# A nanobody against a helical face of a response regulator

An aspartate near the start of a helix marked one end of the site on the target, a response regulator from Bacteroidota. Beyond it lay a glutamate and a run of hydrophobic side chains.

Target sequence: MLKVLIVDDDNDLLEMVSLILQTHGMEVLSLNDHTDFFTALSNYKPDLVVLDIYLNDADGRELCRQLKKTEEFSGTPVLLYSAGHISPSSIEDCQANDFLQKPFNISVLLNRIHQQVPQPG

Starting nanobody: QVQLVESGGGLVQAGGSLRLSCAASGSDFSSYIIGWYRQAPGKQREVVATSSRRGYTMYADSVKGRFTISRDNDKNTVDLQMNNLKPEDTADYYCRADLFRNFRYVDDYWGQGTQVTVSS

Co-folded model of the target and the binder:
């Protein structure tokens, strides 16, 4: 079972995305802010991270950069997402594995996750 | 405990439209993520459309642009407007309500379903 960590300060969207992933056979840990992000990485050990760029007092691109520079976590795929216009160079610069523009439909979300991690059997 | 009742199903020709309605009793819809699911004969039940508590919507790719979910928390209803229907849309359609707290699943409730048949 794939383990996904989702970080988004929009509680409504966070709950909906969590439900969709769980109904498609994934285990999900959800955070509504960045405070426990690295603690969650250590304890939950997700197979993939879905991370909003604009998080109250934090930027998901900087969190991604820090994740990728940390040897323990650098192999974990990171899918950034945002409603705002984000330059492709800023996505590449933080070493994110993919970027998803809000709004998105269910199949786009699932396909992008599966592009980063193969489905079991 | 919420009780969900679907209505609006029936037989329709391809290219036609139907409007399904899901009504809740016993509890307030505003506390739940509400979605429409369908199950065609011999297939697994699949999500068609979901509405968050505040009205954010997501759709299955197969219905995007043809189906519209709409939520009315004052009436405790969630409707699915289905346009340009295709034979592939033939299925039992179910309403589901999901309750999360602290981003964890707490409870879910299903309606009994309403049958949609789209003739070619």
């Amino acid at each position: 079972m794939l383990k996904v960590l989702i970080v988004d300060d929009d509680n409504d969207l966070l709950e909906m995305v969590s439900l969709i992933l769980q109904t498609h056979g994934m285990e999900v840990l959800s955070l509504n802010d960045h405070t426990d992000f690295f603690t969650a990485l250590s304890n939950y050990k997700p197979d993939l991270v879905v991370l909003d760029i604009y998080l109250n007092d934090a930027d998901g691109r900087e969190l991604c950069r820090q994740l990728k520079k940390t040897e323990e976590f650098s192999g974990t795929p990171v899918l950034l997402y945002s409603a705002g216009h984000i330059s492709p160079s800023s996505i590449e610069d933080c070493q994110a594995n993919d970027f998803l523009q809000k709004p998105f439909n269910i199949s786009v979300l699932l396909n992008r996750i599966h592009q980063q991690v193969p489905q079991p059997g | 405990q919420v009780q969900l009742v679907e209505s609006g199903g029936g037989l329709v020709q391809a290219g036609g439209s139907l409007r399904l309605s899901c009504a809740a009793s016993g509890s307030d819809f505003s506390s739940y993520i509400i979605g429409w699911y369908r199950q065609a004969p011999g297939k697994q039940r699949e999500v068609v459309a979901t509405s968050s508590r505040r009205g954010y919507t997501m759709y299955a790719d197969s219905v995007k642009g043809r189906f519209t979910i709409s939520r009315d928390n004052d009436k405790n209803t969630v409707d699915l407007q289905m346009n340009n229907l295709k034979p592939e849309d033939t299925a039992d359609y179910y309403c589901r309500a999901d309750l999360f707290r602290n981003f964890r699943y707490v409870d879910d409730y299903w309606g009994q379903g309403t049958q949609v048949t789209v003739s070619s």

All structures and outcomes were computed rather than measured, so the predicted effects on binding may be mistaken. Numbering is sequential along each chain, without an antibody scheme.

In the starting model, the binder's CDR2 met target D12 and extended across M16 to I106, while CDR1 and CDR3 lay against E15 and L19. Each step edited the binder and was compared with the best design so far.

## The helix from D12 to Q22

The first step combined R54→K in CDR2 with Y105→F in CDR3, and was predicted to leave binding about the same. Lysine kept arginine's packing and backbone hydrogen bond with target D12. Whereas tyrosine had only grazed target Q22, phenylalanine lay against S18, L19 and Q22, but binder F103 lost contact with E15. Neither edit was kept.

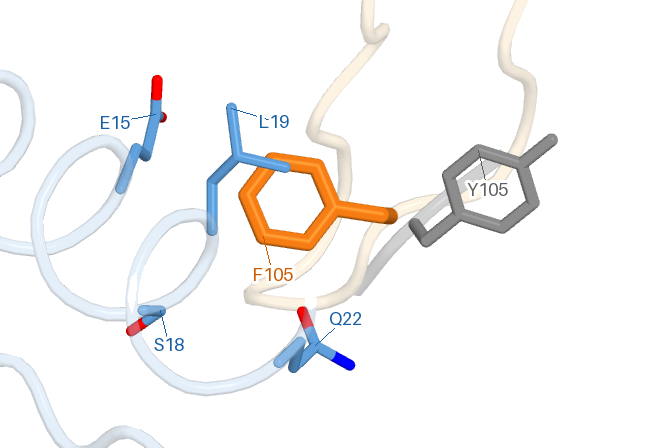
Y105→F near target E15, S18, L19 and Q22, with the old side chain gray, the new one orange and target residues blue. In every panel, a dashed line is a polar contact in that particular model; the text follows the consensus of the predictions, so the two can differ.

T50→M and R53→Y, both in CDR2, were together expected to have little effect on affinity. The longer methionine rested on target M16, L19 and I20, where threonine had hardly reached. Tyrosine hydrogen-bonded to target E15, but arginine's salt bridge there and its backbone bond to D12 were lost. Gains and losses may have cancelled, and the starting design stood.

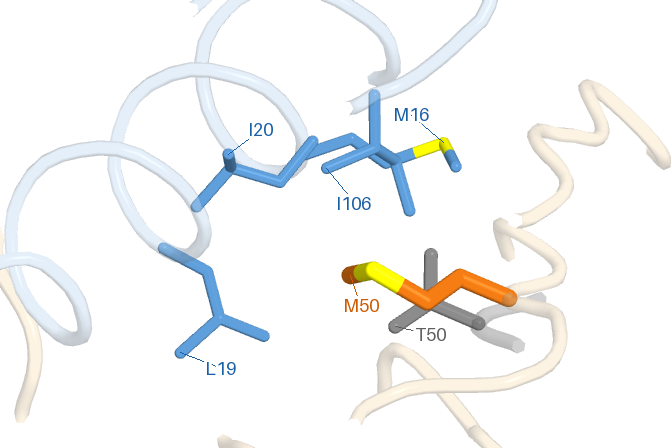
T50→M beside target M16, L19, I20 and I106.

F100→Y in CDR3 was predicted to impair binding. Phenylalanine had lain against target E15 and L19, and the variant could not be placed reliably on the target. The added hydroxyl may have lacked room or a polar partner, and the edit was dropped.

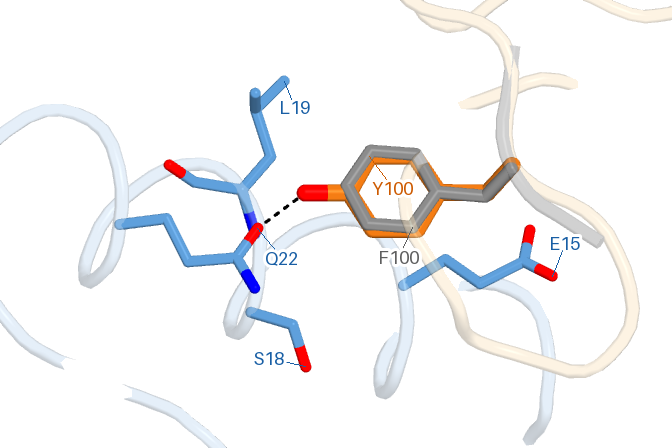
F100→Y beside target E15, S18, L19 and Q22.

With S52→T in CDR2, affinity was expected to fall sharply. Serine had hydrogen-bonded to target D12. Threonine also carries a hydroxyl, yet no dependable complex emerged, suggesting that even an extra methyl group crowded this spot. Serine stayed.

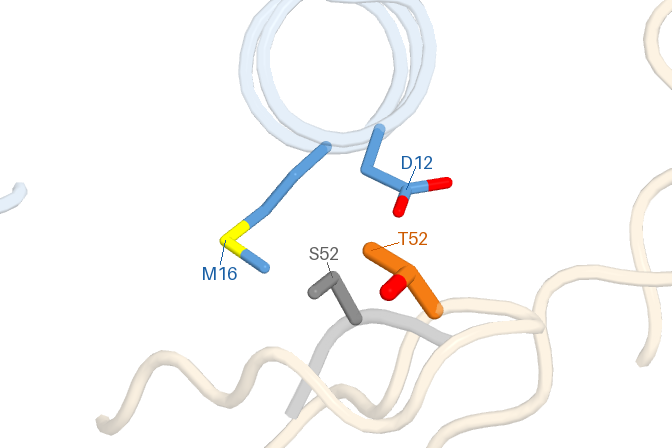
S52→T near target D12 and M16.

F100→P was predicted to impair binding severely and was discarded. Without a trustworthy model the cause was uncertain, but proline would remove the aromatic cover over target E15 and L19 and constrain the CDR3 backbone.

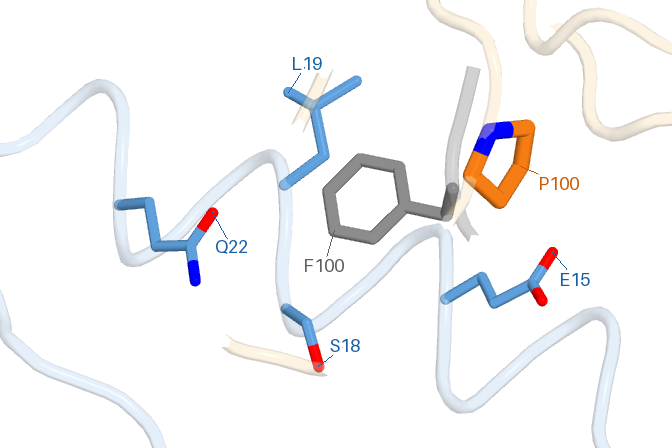
F100→P laid onto the earlier design's pose, with target E15, S18, L19 and Q22.

F100→Q, at the same position, was expected to reduce affinity greatly. Its placement was also unresolved, and a flexible amide would probably be a poor partner for target L19. All three replacements pointed to a preference for a large, wholly nonpolar side chain, and phenylalanine remained.

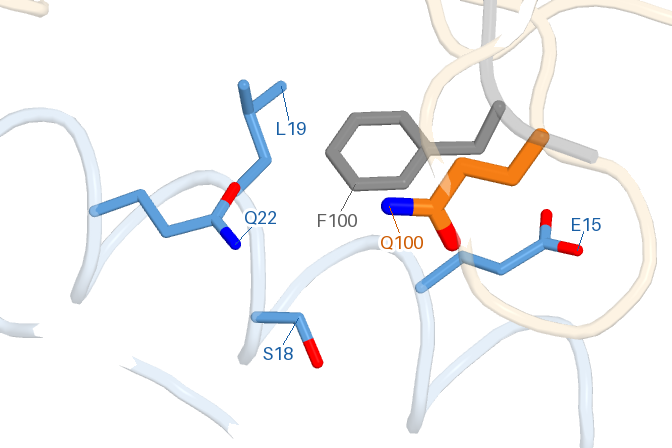
F100→Q facing target E15, S18, L19 and Q22.

## The strand at S30 and the acidic patch

F103→L in CDR3 was predicted to improve binding greatly, and it gave the new best design so far. Phenylalanine had touched target N11, L14, E15 and N32; leucine exchanged the E15 contact for one with S30 on the neighbouring strand. In CDR2, binder T50 now rested on target M16, and Y56 gained packing and a hydrogen bond with D10. The smaller side chain may have let the whole nanobody seat itself better.

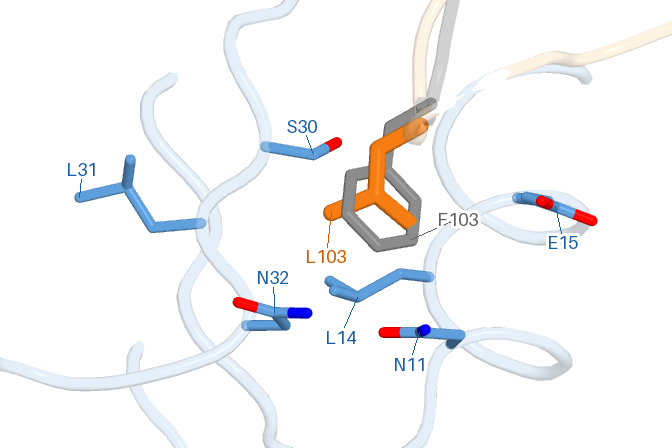
F103→L among target N11, L14, E15, S30, L31 and N32.

For R54→I in CDR2, the expectation was a large reduction in affinity. Arginine by now formed a salt bridge with target D10 alongside its D12 contacts, while the variant had no reliable placement. Isoleucine removed the charge, but it also branches next to the backbone, a shape that may have suited this loop poorly. It was not retained.

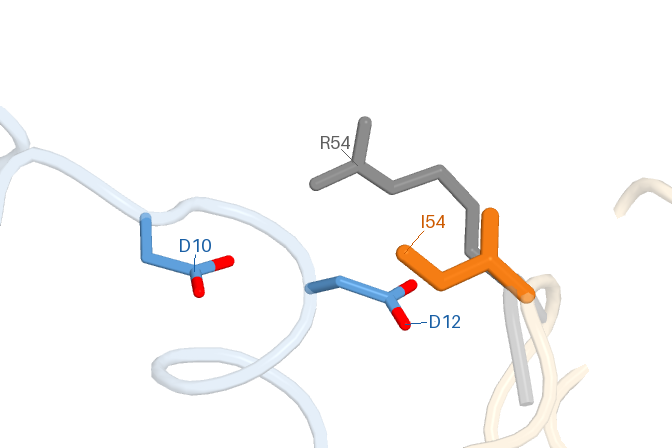
R54→I near target D10 and D12.

The next step paired S52→W with Y56→F in CDR2 and was predicted to impair binding badly. Serine had bonded to target D12 and touched M16, while tyrosine had bonded to D10 and lain against D10, D12 and M16. No credible complex was obtained. Both hydroxyls were gone and tryptophan added much bulk, but these effects could not be separated, and both edits were dropped.

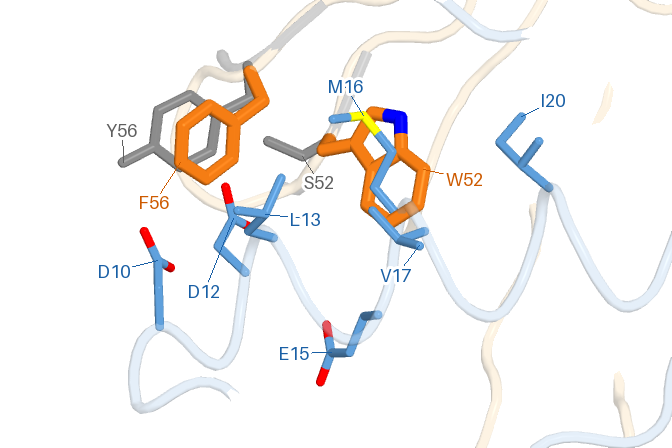
S52→W and Y56→F laid onto the earlier design's pose, near target D10, D12, L13 and M16.

## The central helix and the edge at I106

I33→R in CDR1 was expected to reduce affinity substantially and was set aside. Isoleucine had fitted against target E15 and L19. Although arginine might in principle pair with E15, the complex became uncertain, perhaps because a long, charged side chain could not replace compact packing on L19.

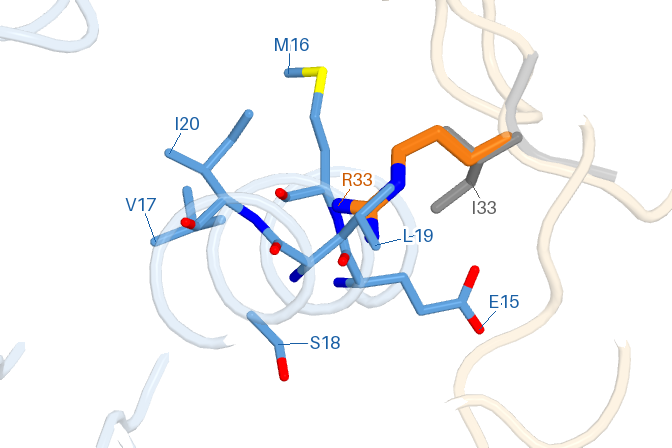
I33→R laid onto the earlier design's pose, with target E15, M16, L19 and I20.

Together, I34→M in CDR1 and R54→L in CDR2 were predicted to improve binding, and both were carried forward. Position 34 made no lasting target contact before or after. Leucine gave up the salt bridge to target D10 but preserved the packing and backbone bond with D12, so a positive charge was apparently dispensable. The contacts did not explain the gain, and neither edit could be credited alone.

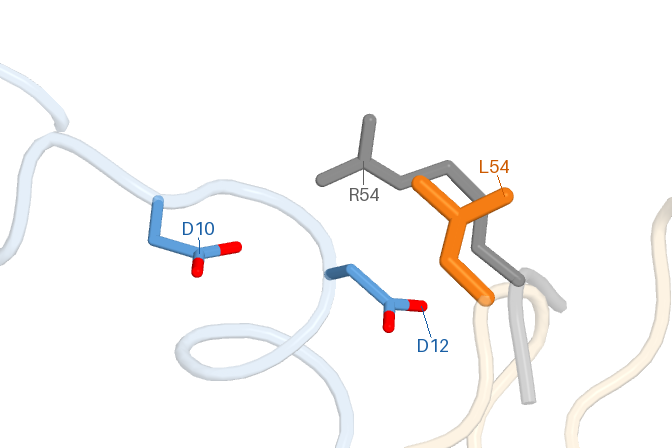
R54→L beside target D10 and D12.

Combining T50→R in CDR2 with F100→Y in CDR3 was expected to reduce affinity markedly. Threonine had rested on target M16, and phenylalanine on E15, S18 and L19; the variant could not be positioned with confidence. Tyrosine had already been unfavorable alone, and a charge against M16 may have added to the cost. Neither was adopted.

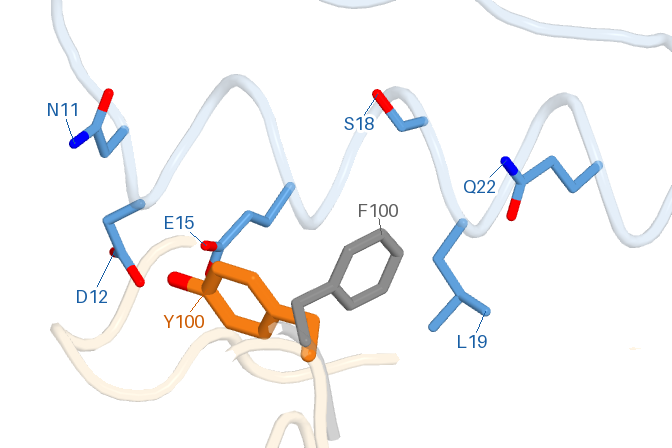
F100→Y laid onto the earlier design's pose, near target E15, S18, L19 and Q22.

M58→D and Y59→T, adjacent in CDR2, were jointly predicted to impair binding strongly and were abandoned. Methionine had nestled among target M16, I20, F104 and I106, and Y59 had shared a backbone-to-backbone hydrogen bond with I106. The new arrangement was unresolved. Burying aspartate in that hydrophobic patch was a plausible cause, since threonine could in principle keep a backbone bond, but neither edit was tried alone.

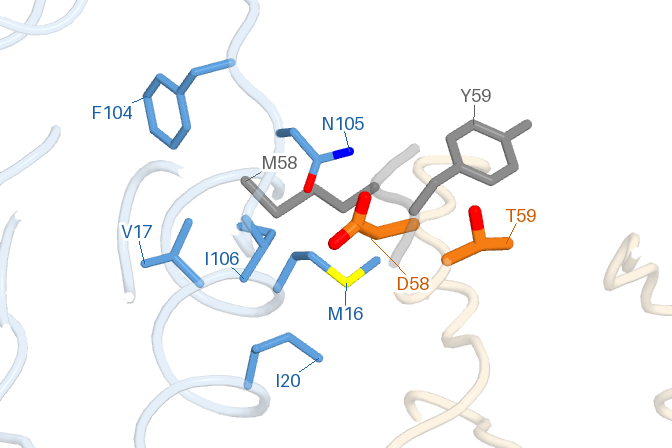
M58→D and Y59→T near target M16, I20, F104, N105 and I106.

## The rims at L19 and D12

Y105→R in CDR3 was expected to enhance affinity and joined the best design so far. Tyrosine had merely brushed target L19 and Q22, whereas arginine lay against L19, presumably through the nonpolar part of its side chain. Elsewhere, binder R53 gained a salt bridge with target D12, and F100 lost contact with S18. The benefit may therefore have been partly indirect.

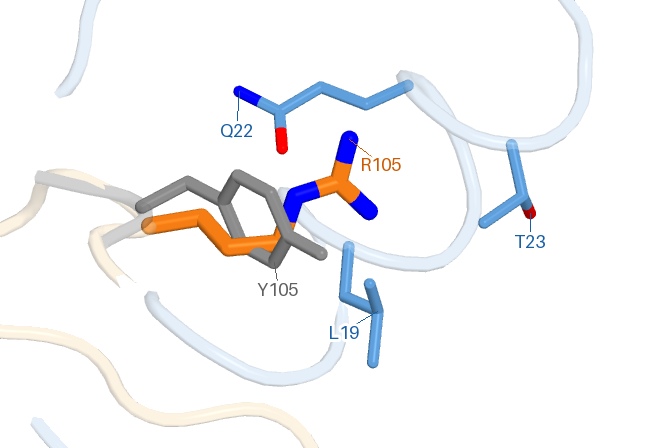
Y105→R beside target L19, Q22 and T23.

L54→T in CDR2 was predicted to impair binding, so leucine stayed. Threonine kept both of leucine's interactions with target D12 and added a hydrogen bond, but binder T50 lost its contact with M16. Like isoleucine, threonine branches next to the backbone, unlike arginine, lysine and leucine. That shape may have cost more than the extra bond returned.

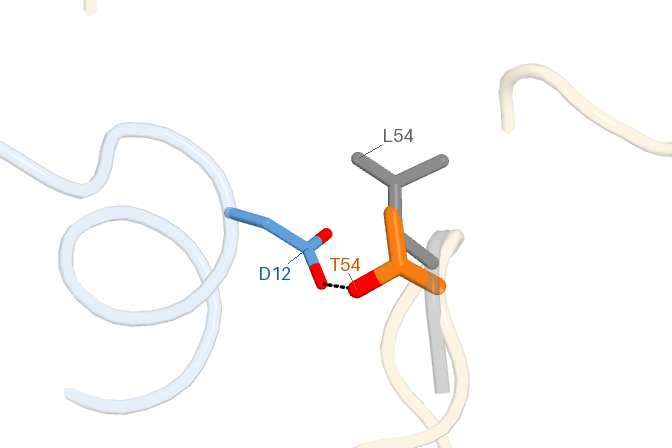
L54→T next to target D12.

## The whole interface

The best design overall carried I34→M, R54→L, F103→L and Y105→R. It had a confidently modelled interface and was predicted to bind far better than the starting nanobody.

Final sequence: QVQLVESGGGLVQAGGSLRLSCAASGSDFSSYIMGWYRQAPGKQREVVATSSRLGYTMYADSVKGRFTISRDNDKNTVDLQMNNLKPEDTADYYCRADLFRNLRRVDDYWGQGTQVTVSS

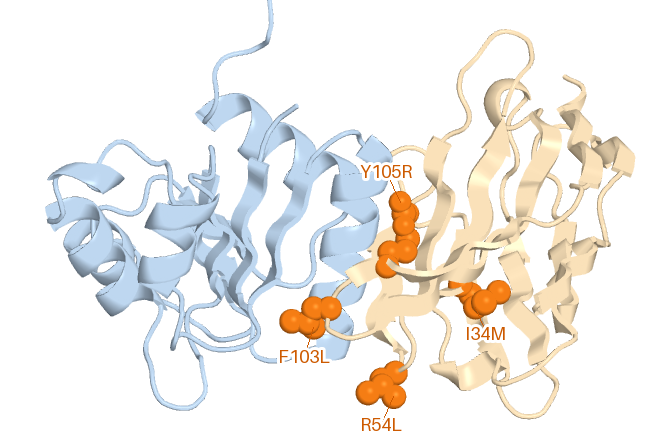
The final complex, with the target pale blue, the binder pale orange and side chains that differ from the start shown as orange spheres.

At the target's acidic patch of D10, D12 and E15, the predictions favored a small hydroxyl at binder position 52, arginine at 53 for salt bridges, and tyrosine at 56 to bond with D10. The backbones of 53 and 54 bonded to D12, and 54 fared best without branching next to the backbone.

The target's hydrophobic surface favored binder I33 and F100 over L19, and M58 against M16, F104 and I106, with the Y59 backbone bond alongside. At the margins, leucine was preferred to phenylalanine at 103, near target L14 and S30, and arginine to tyrosine at 105.

The predictions argued against enlarging S52, placing a polar group or proline at 100, and introducing charge at 33. With less certainty, because those edits came in pairs, they also disfavored charge at 50 and 58.